Scientist: The target is a bacterial HicA family toxin, from a type II toxin-antitoxin system: MMIPKNLSGPELLKILAPFGYEVVRQKGSHIRIKTNRNGSHSETIPNHKPLREGTLHKILKNIADHFGMKKQDLEKLLFDNK

The starting antibody Fv is: VH: QVQLVQSGAEVKKPGSSVKVSCKASGGIVINYNISWVRQAPGQGLEWMGWIIPFARFTNYAQKFQGRVIITADESSNTAYMELNSLKSEDTAVYYCAKLPENREGEPPLSGSLDLEIWGQGTMVTVSS VL: DIVLTQTPLSLPVSLGDQASISCRSSQSLLDSDGNTYLHWYLQKPGQSPKLLIYKVSNRFSGVPDRFSGSGSGTDFTLKISRVEAEDLGVYFCSQRDEDYRLTFGAGTKLELK

The predicted pose of the binder on its target:
């Protein structure tokens, strides 16, 4: 799947909103987000553009694990819109 | 305290469809990953698929792809499993089940797909 | 698909016996994340299955400590140290694969001699 190049932390947060993620704290260049869907899960997103590819994939893997789905399927839901 | 309460038994003719409901109480269905599992009389358990309701995302077992539709409705707090083109070998008890909710400060359990809470089962009989 | 083979299919016991049930997978269940997603359920007559053990050896809430799970790779075991009447029924192992699909073993019926 094609993940957008130049994706920022704030842009990723917007894309994650349908999964129930909201900002709970921002400290320096890092944004702490939390969802209560399927239980509680928190992630830290760097507040810069672009997100490093390795960091983005790690964040997505952790989110996919939280929801019990394959990372590639999560990527399709987030980035393969209409 | 979460409970899953399923619709009653059904008798169906071959070629028809069935839609089994699974209503959550003590919880909100859209917040859960819901699986459907069936058990033919005297047989073992067979996983059919799961849904992540808020994402309307489903994963179906290959055997049922094209015949099963799993949905959820937030307003009624109910998940559904529809099985089409019924055959006599589809005679079974159909269960809904949910995954554990992850807890803050504990290792995530959702990725394990262990089925924590099961509905009471719905007998579907397919006969001529 | 990953096949789970349970042995024995039927296990006659007397109350108070130790019981041991085997589950063998067609390939290693060690996930790329280092976890093993093998679970055990008990289905009592006329009831829905109930989770007993998750991720090989972790007892689910309210499960007595006479139940224990062990194993790795392709070979897994559920043990009951002293069988009680409430333990009778059919035991299933299950796993989820890297595509997040589930399979079940055929079951082992624990029954009185």

Where do they meet?

Colleague: All structures and effects on binding here are computed predictions, not measurements. Numbering runs sequentially along each chain, and residues not marked heavy or light are the target's. Heavy CDR-H2 covers a largely hydrophobic patch that includes F19, F67, M69 and L77. Heavy CDR-H3 meets the N36 to S40 loop and helix residues D65 and H66, while light CDR-L3 lies by the G68 to K70 loop.

Scientist: Rate heavy L113->H as positive, negative or null for affinity.

Colleague: Positive, by the prediction, so it becomes the best design so far. The CDR-H3 leucine has no steady target contact, whereas histidine hydrogen-bonds to the backbone of G68. A polar side chain probably suits that exposed backbone. Heavy P108 also gains contact with D65.

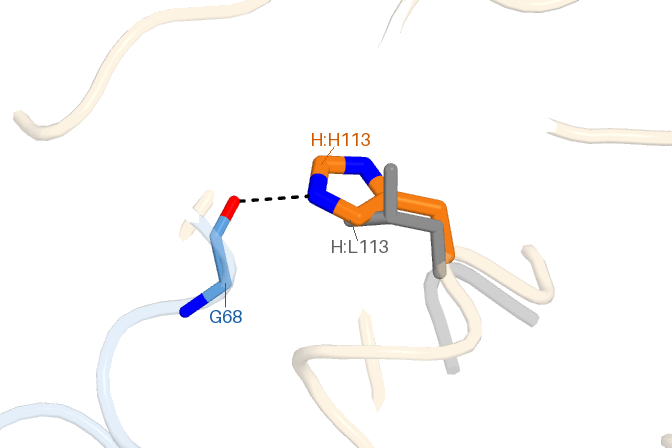
Heavy L113->H beside target G68, with the old side chain gray, the new one orange and target residues blue. Each close-up shows one of several predicted models, with close polar atoms joined by dashes; the description keeps to bonds found in a majority of the models.

Scientist: Is heavy N31->D + heavy I52->L an improvement over the best design so far?

Colleague: Yes, a predicted improvement, and both edits carry forward. In CDR-H1, aspartate keeps the asparagine's contacts with R37 and the N38 backbone, and adds a salt bridge to R37. In CDR-H2, heavy 52 moves its contact from M69 to F67. Heavy E101 loses touch with N38. The charge pairing is an appealing explanation, but either edit could be responsible.

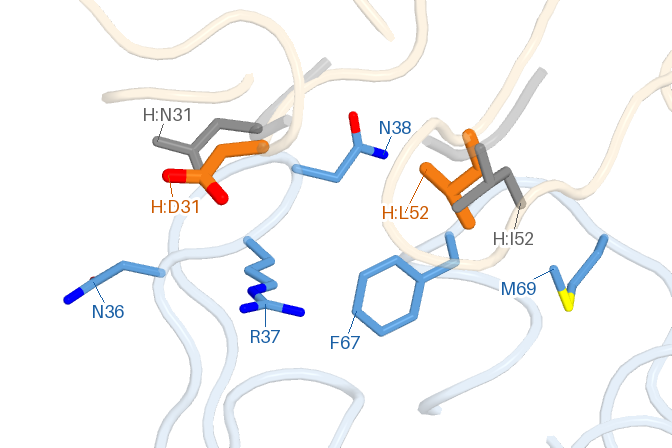
Heavy N31->D + heavy I52->L with target R37, N38, F67 and M69.

Scientist: Does heavy F57->I leave binding unchanged?

Colleague: No, predicted binding goes down, so phenylalanine stays. Its ring spans M69, D73 and L77, while isoleucine reaches only M69. Light D33 gains a salt bridge with K61, but that apparently cannot make up for the lost coverage.

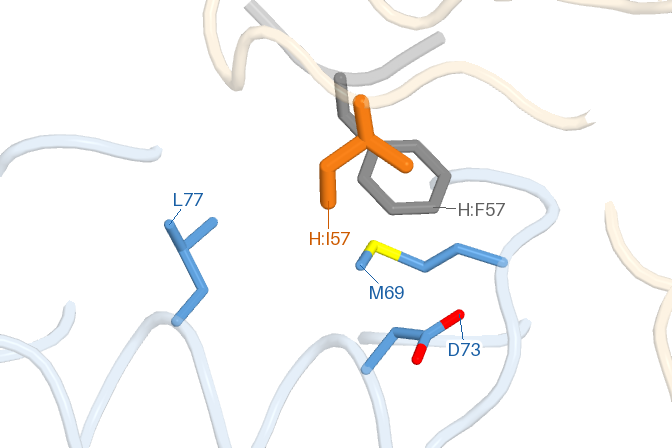
Heavy F57->I with target M69, D73 and L77.

Scientist: Compared with the best design so far, does heavy N102->G + light Y100->V improve binding?

Colleague: Yes, predicted binding improves greatly, and this becomes the best design so far. Heavy N102 starts out bonded to the target, but by now has no steady contact. Glycine there forms backbone-to-backbone hydrogen bonds with N38 and S40, and heavy Y32, P100 and E101 all gain contact with N38. Shedding the side chain may let CDR-H3 lie closer. Light 100 trades tyrosine's hydrogen bond to D65 and contacts with G68 and M69 for valine's contact with K70. This variant cannot separate the two effects.

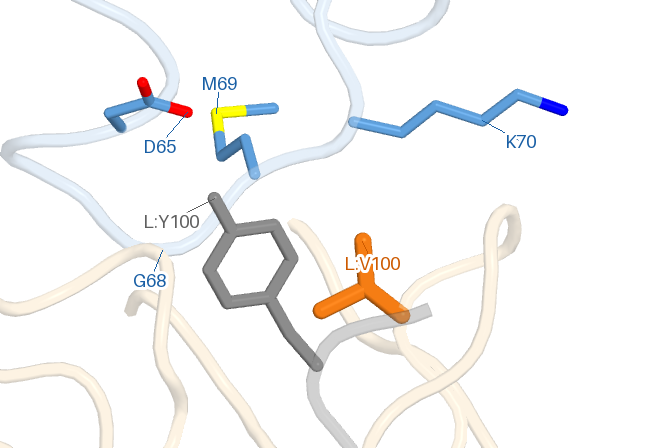
Light Y100->V with target D65, G68, M69 and K70.

Scientist: How would you rate heavy I30->D + heavy N33->R?

Colleague: Strongly negative, most likely, so neither is kept. Heavy 30 only grazes R37 with either side chain. Heavy N33 hydrogen-bonds to the backbone of both F67 and G68, but arginine keeps only F67. The pose moves, and although light V100 gains G68, heavy D31, Y32 and W50 lose their packing against R37, N38 and M69. Arginine may be too long here, though its effect is not isolated.

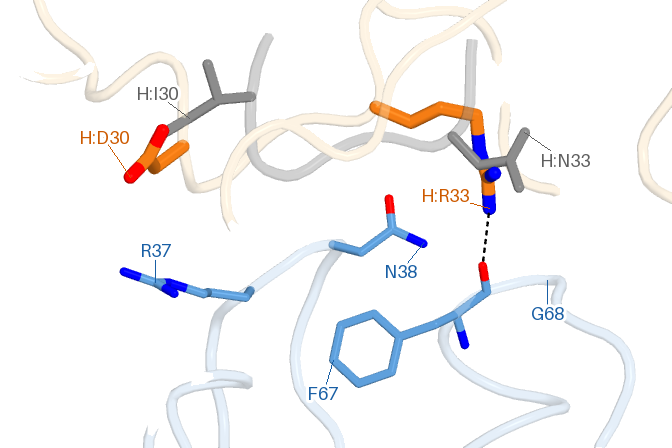
Heavy I30->D + heavy N33->R with target R37, N38, F67 and G68.

Scientist: Is heavy F57->S + light V100->Y an improvement?

Colleague: No, it is predicted to be a large step backward and is dropped. Serine hardly reaches M69 and gives up D73 and L77, and heavy L52 loses M69 too. The restored tyrosine hydrogen-bonds to D65 and lies against G68, M69 and K70, yet does not rescue the variant. Losing the ring at heavy 57 fits the isoleucine result, but tyrosine may share the blame.

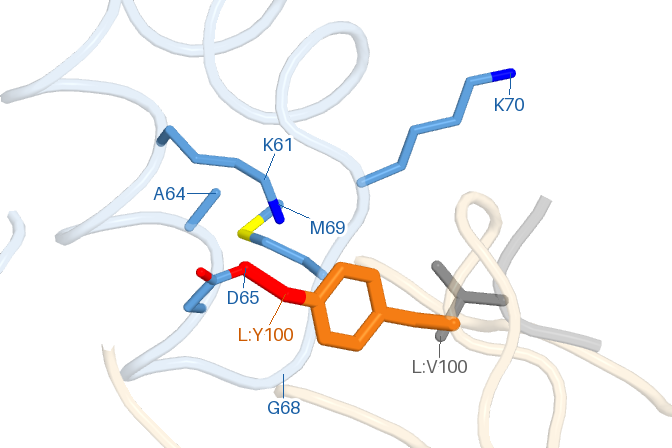
Light V100->Y with target D65, G68, M69 and K70.

Scientist: Does heavy F57->S + heavy S110->A leave binding unchanged?

Colleague: No, predicted binding falls sharply, and both are discarded. The complex cannot be placed with confidence, so there are no new contacts to read. Besides removing the ring again, the pair removes the hydroxyl of heavy S110, a residue that hydrogen-bonds to N38 and the H66 backbone. Either loss could matter.

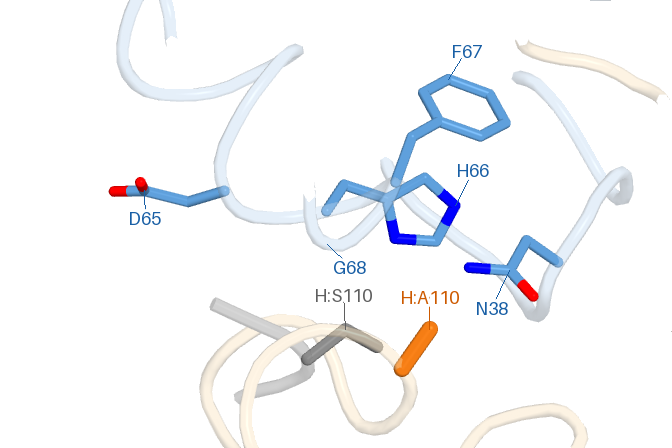
Heavy S110->A with target N38, D65, H66 and F67.

Scientist: Against the best design so far, does heavy F54->R + heavy R103->Q improve binding?

Colleague: No, expected binding declines steeply, so neither carries forward. Again no reliable pose emerges. Heavy F54 normally nestles among F19, R37 and F67, where arginine would put a positive charge beside hydrophobic rings and another arginine. Heavy R103 bonds to S40 through its backbone, which glutamine could in principle do too. That makes heavy 54 my suspect, but only by inference.

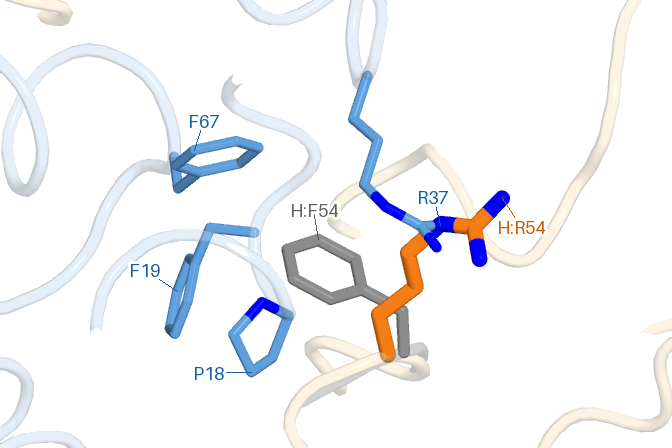
Heavy F54->R, laid onto the earlier design's pose, with target P18, F19, R37 and F67.

Scientist: Rate heavy F54->L + heavy G102->W for affinity.

Colleague: Strongly negative, most likely, and the pair is rejected. The pose is too uncertain to assign contacts. Leucine is smaller than phenylalanine but still hydrophobic. Tryptophan puts the largest side chain where glycine's backbone meets N38 and S40, so crowding is plausible, though unproven.

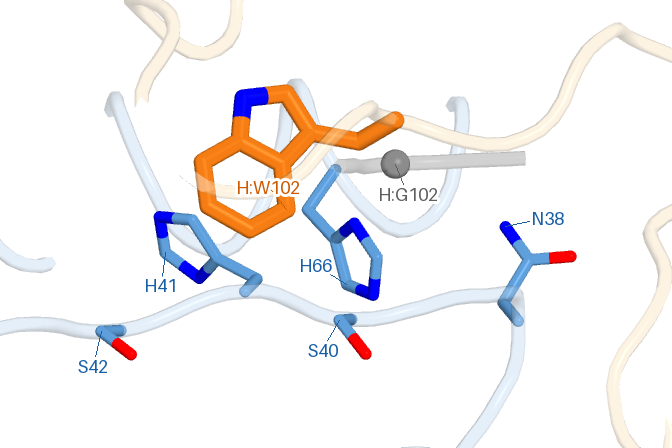
Heavy G102->W with target N38, S40, H41, S42 and H66.

Scientist: Is heavy H113->L an improvement?

Colleague: No, it is a predicted step backward, so histidine stays. Histidine rests against G68 and hydrogen-bonds to its backbone, while leucine only brushes it and has no side-chain donor. This mirrors the first variant and supports the value of that bond.

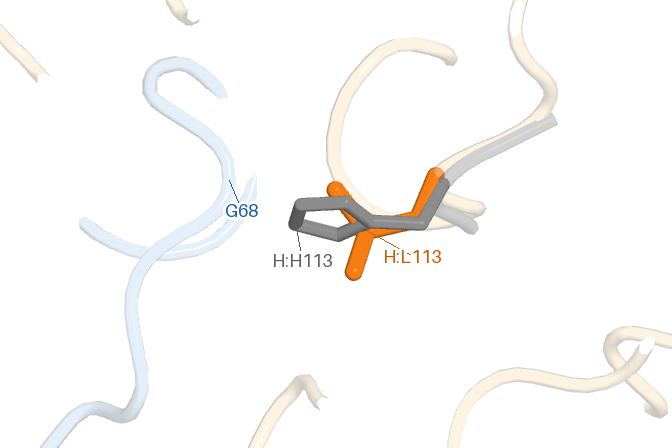
Heavy H113->L beside target G68.

Scientist: Does heavy G102->N leave binding unchanged?

Colleague: No, predicted binding drops a long way, and glycine is retained. Asparagine loses the backbone bonds to N38 and S40 and finds no lasting contact. The binder shifts, heavy N33 loses its bonds to F67 and G68, and heavy W50 comes off M69. This single edit shows that glycine matters in the modelled complex, presumably because the spot needs its small size or flexibility.

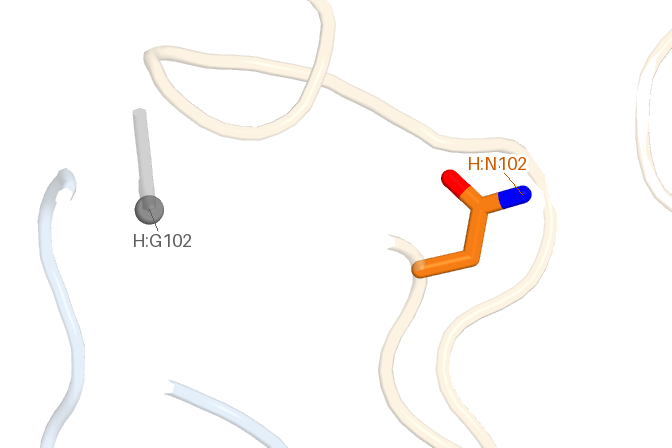
Heavy G102->N, with the old binder laid onto the new pose and no target residue near enough to draw.

Scientist: Compared with the best design so far, does heavy F54->Y + heavy S110->Y improve binding?

Colleague: No, predicted binding declines greatly, and neither is kept. Tyrosine at heavy 54 still touches F19, R37 and F67. At heavy 110 it lies against D65 and H66, but lacks serine's hydrogen bonds to N38 and H66. Heavy E104 gains a bond to the S42 backbone, while heavy Y32, N33 and W50 lose N38, G68 and M69, respectively. Added bulk at either position may unsettle the fit.

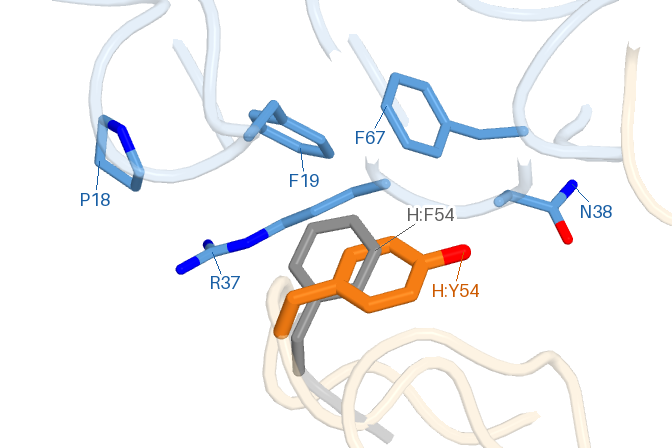
Heavy F54->Y with target P18, F19, R37, N38 and F67.

Scientist: Where does heavy F54->I fall: positive, negative or null?

Colleague: Null, most likely, so the best design so far stands. Isoleucine touches the same F19, R37 and F67, although heavy F57 loses L77. This pocket seems to accept a hydrophobic side chain without a ring, which also casts more suspicion on the tryptophan in the earlier leucine pair.

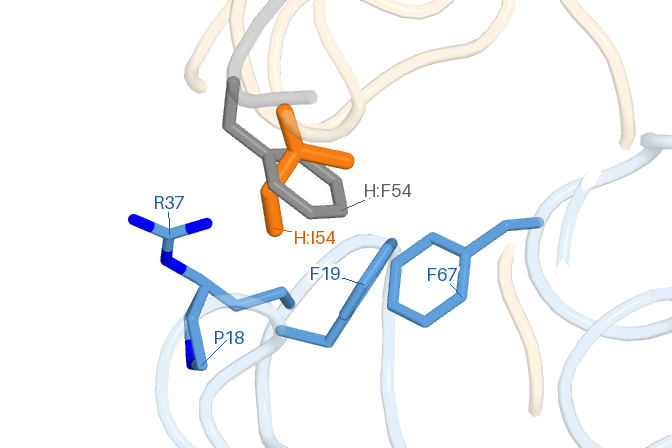
Heavy F54->I with target P18, F19, R37 and F67.

Scientist: Is light E98->D an improvement?

Colleague: No, it is predicted to be on par and is not adopted. Both acids only skim K70 from CDR-L3, so shortening the side chain probably changes little. Heavy P108 loses contact with N62 at no evident cost.

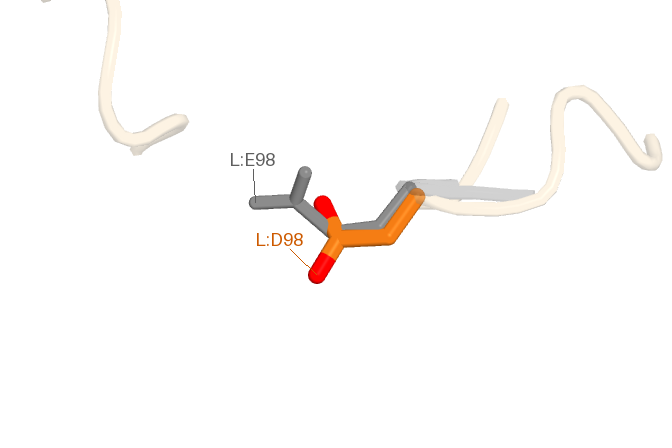
Light E98->D, with no target residue near enough to draw.

Scientist: Does heavy F54->Y + heavy E104->S leave binding unchanged?

Colleague: No, expected binding goes far down, so both are dropped. Tyrosine keeps phenylalanine's partners. Glutamate at heavy 104 forms a salt bridge with R32 and a hydrogen bond to S42, whereas serine holds no steady contact. That looks costly, but heavy Y32, N33 and W50 also lose the same contacts as in the previous heavy Y54 variant, so tyrosine may contribute.

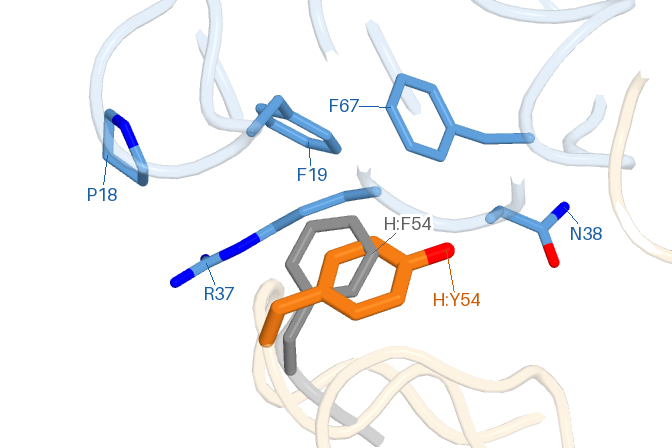
Heavy F54->Y with target P18, F19, R37, N38 and F67.

Scientist: Against the best design so far, does heavy F54->Y + heavy G111->L improve binding?

Colleague: No, predicted binding declines sharply, and the pair is rejected. Tyrosine again keeps the local contacts. Leucine leans on D65 but loses glycine's backbone hydrogen bond to it. Heavy E104 gains contacts with H41 and the S42 backbone, while heavy Y32 and P100 lose N38, and heavy N33 loses G68. The heavy Y32 and N33 losses recur in every heavy Y54 variant, hinting that its hydroxyl disturbs the fit, though that edit never appears alone.

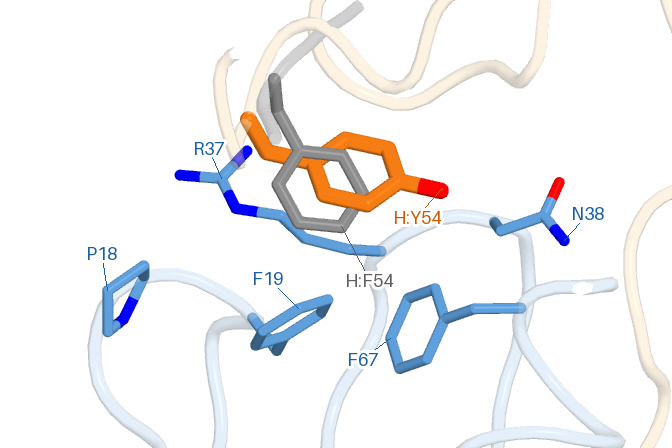
Heavy F54->Y with target P18, F19, R37, N38 and F67.

Scientist: Which design comes out best overall?

Colleague: The one carrying heavy N31->D + heavy I52->L + heavy N102->G + heavy L113->H + light Y100->V. It is predicted to bind far better than the start, with a confidently modelled interface: VH: QVQLVQSGAEVKKPGSSVKVSCKASGGIVIDYNISWVRQAPGQGLEWMGWILPFARFTNYAQKFQGRVIITADESSNTAYMELNSLKSEDTAVYYCAKLPEGREGEPPLSGSHDLEIWGQGTMVTVSS VL: DIVLTQTPLSLPVSLGDQASISCRSSQSLLDSDGNTYLHWYLQKPGQSPKLLIYKVSNRFSGVPDRFSGSGSGTDFTLKISRVEAEDLGVYFCSQRDEDVRLTFGAGTKLELK

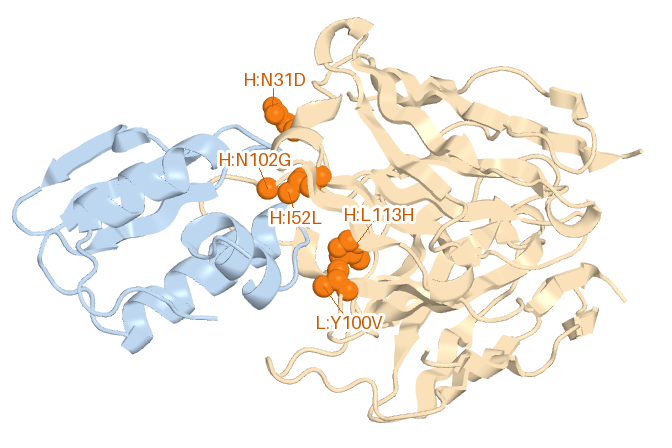
The final complex, with the target pale blue, the binder pale orange and side chains that differ from the start as orange spheres.

Scientist: What does this target want from a binder?

Colleague: The predictions favor hydrophobic coverage beside close backbone pairing. The clearest preferences are glycine at heavy 102 against N38 and S40, histidine at heavy 113 bonding to G68, and phenylalanine at heavy 57 spanning M69, D73 and L77. Heavy 54 takes phenylalanine or isoleucine against F19 and F67.

With less certainty, since they change only in pairs, the predictions favor acids at heavy 31 and 104 facing R37 and R32, and small hydrogen-bonding residues at heavy 33, 110 and 111. Heavy L52 and light V100 belong to improved variants, but their own contributions are unresolved.

Avoid shrinking heavy 57, adding a side chain at heavy 102 or losing the hydrogen bond at heavy 113. Treat charge or a hydroxyl at heavy 54, and bulk at heavy 33, 110 or 111, as likely risks.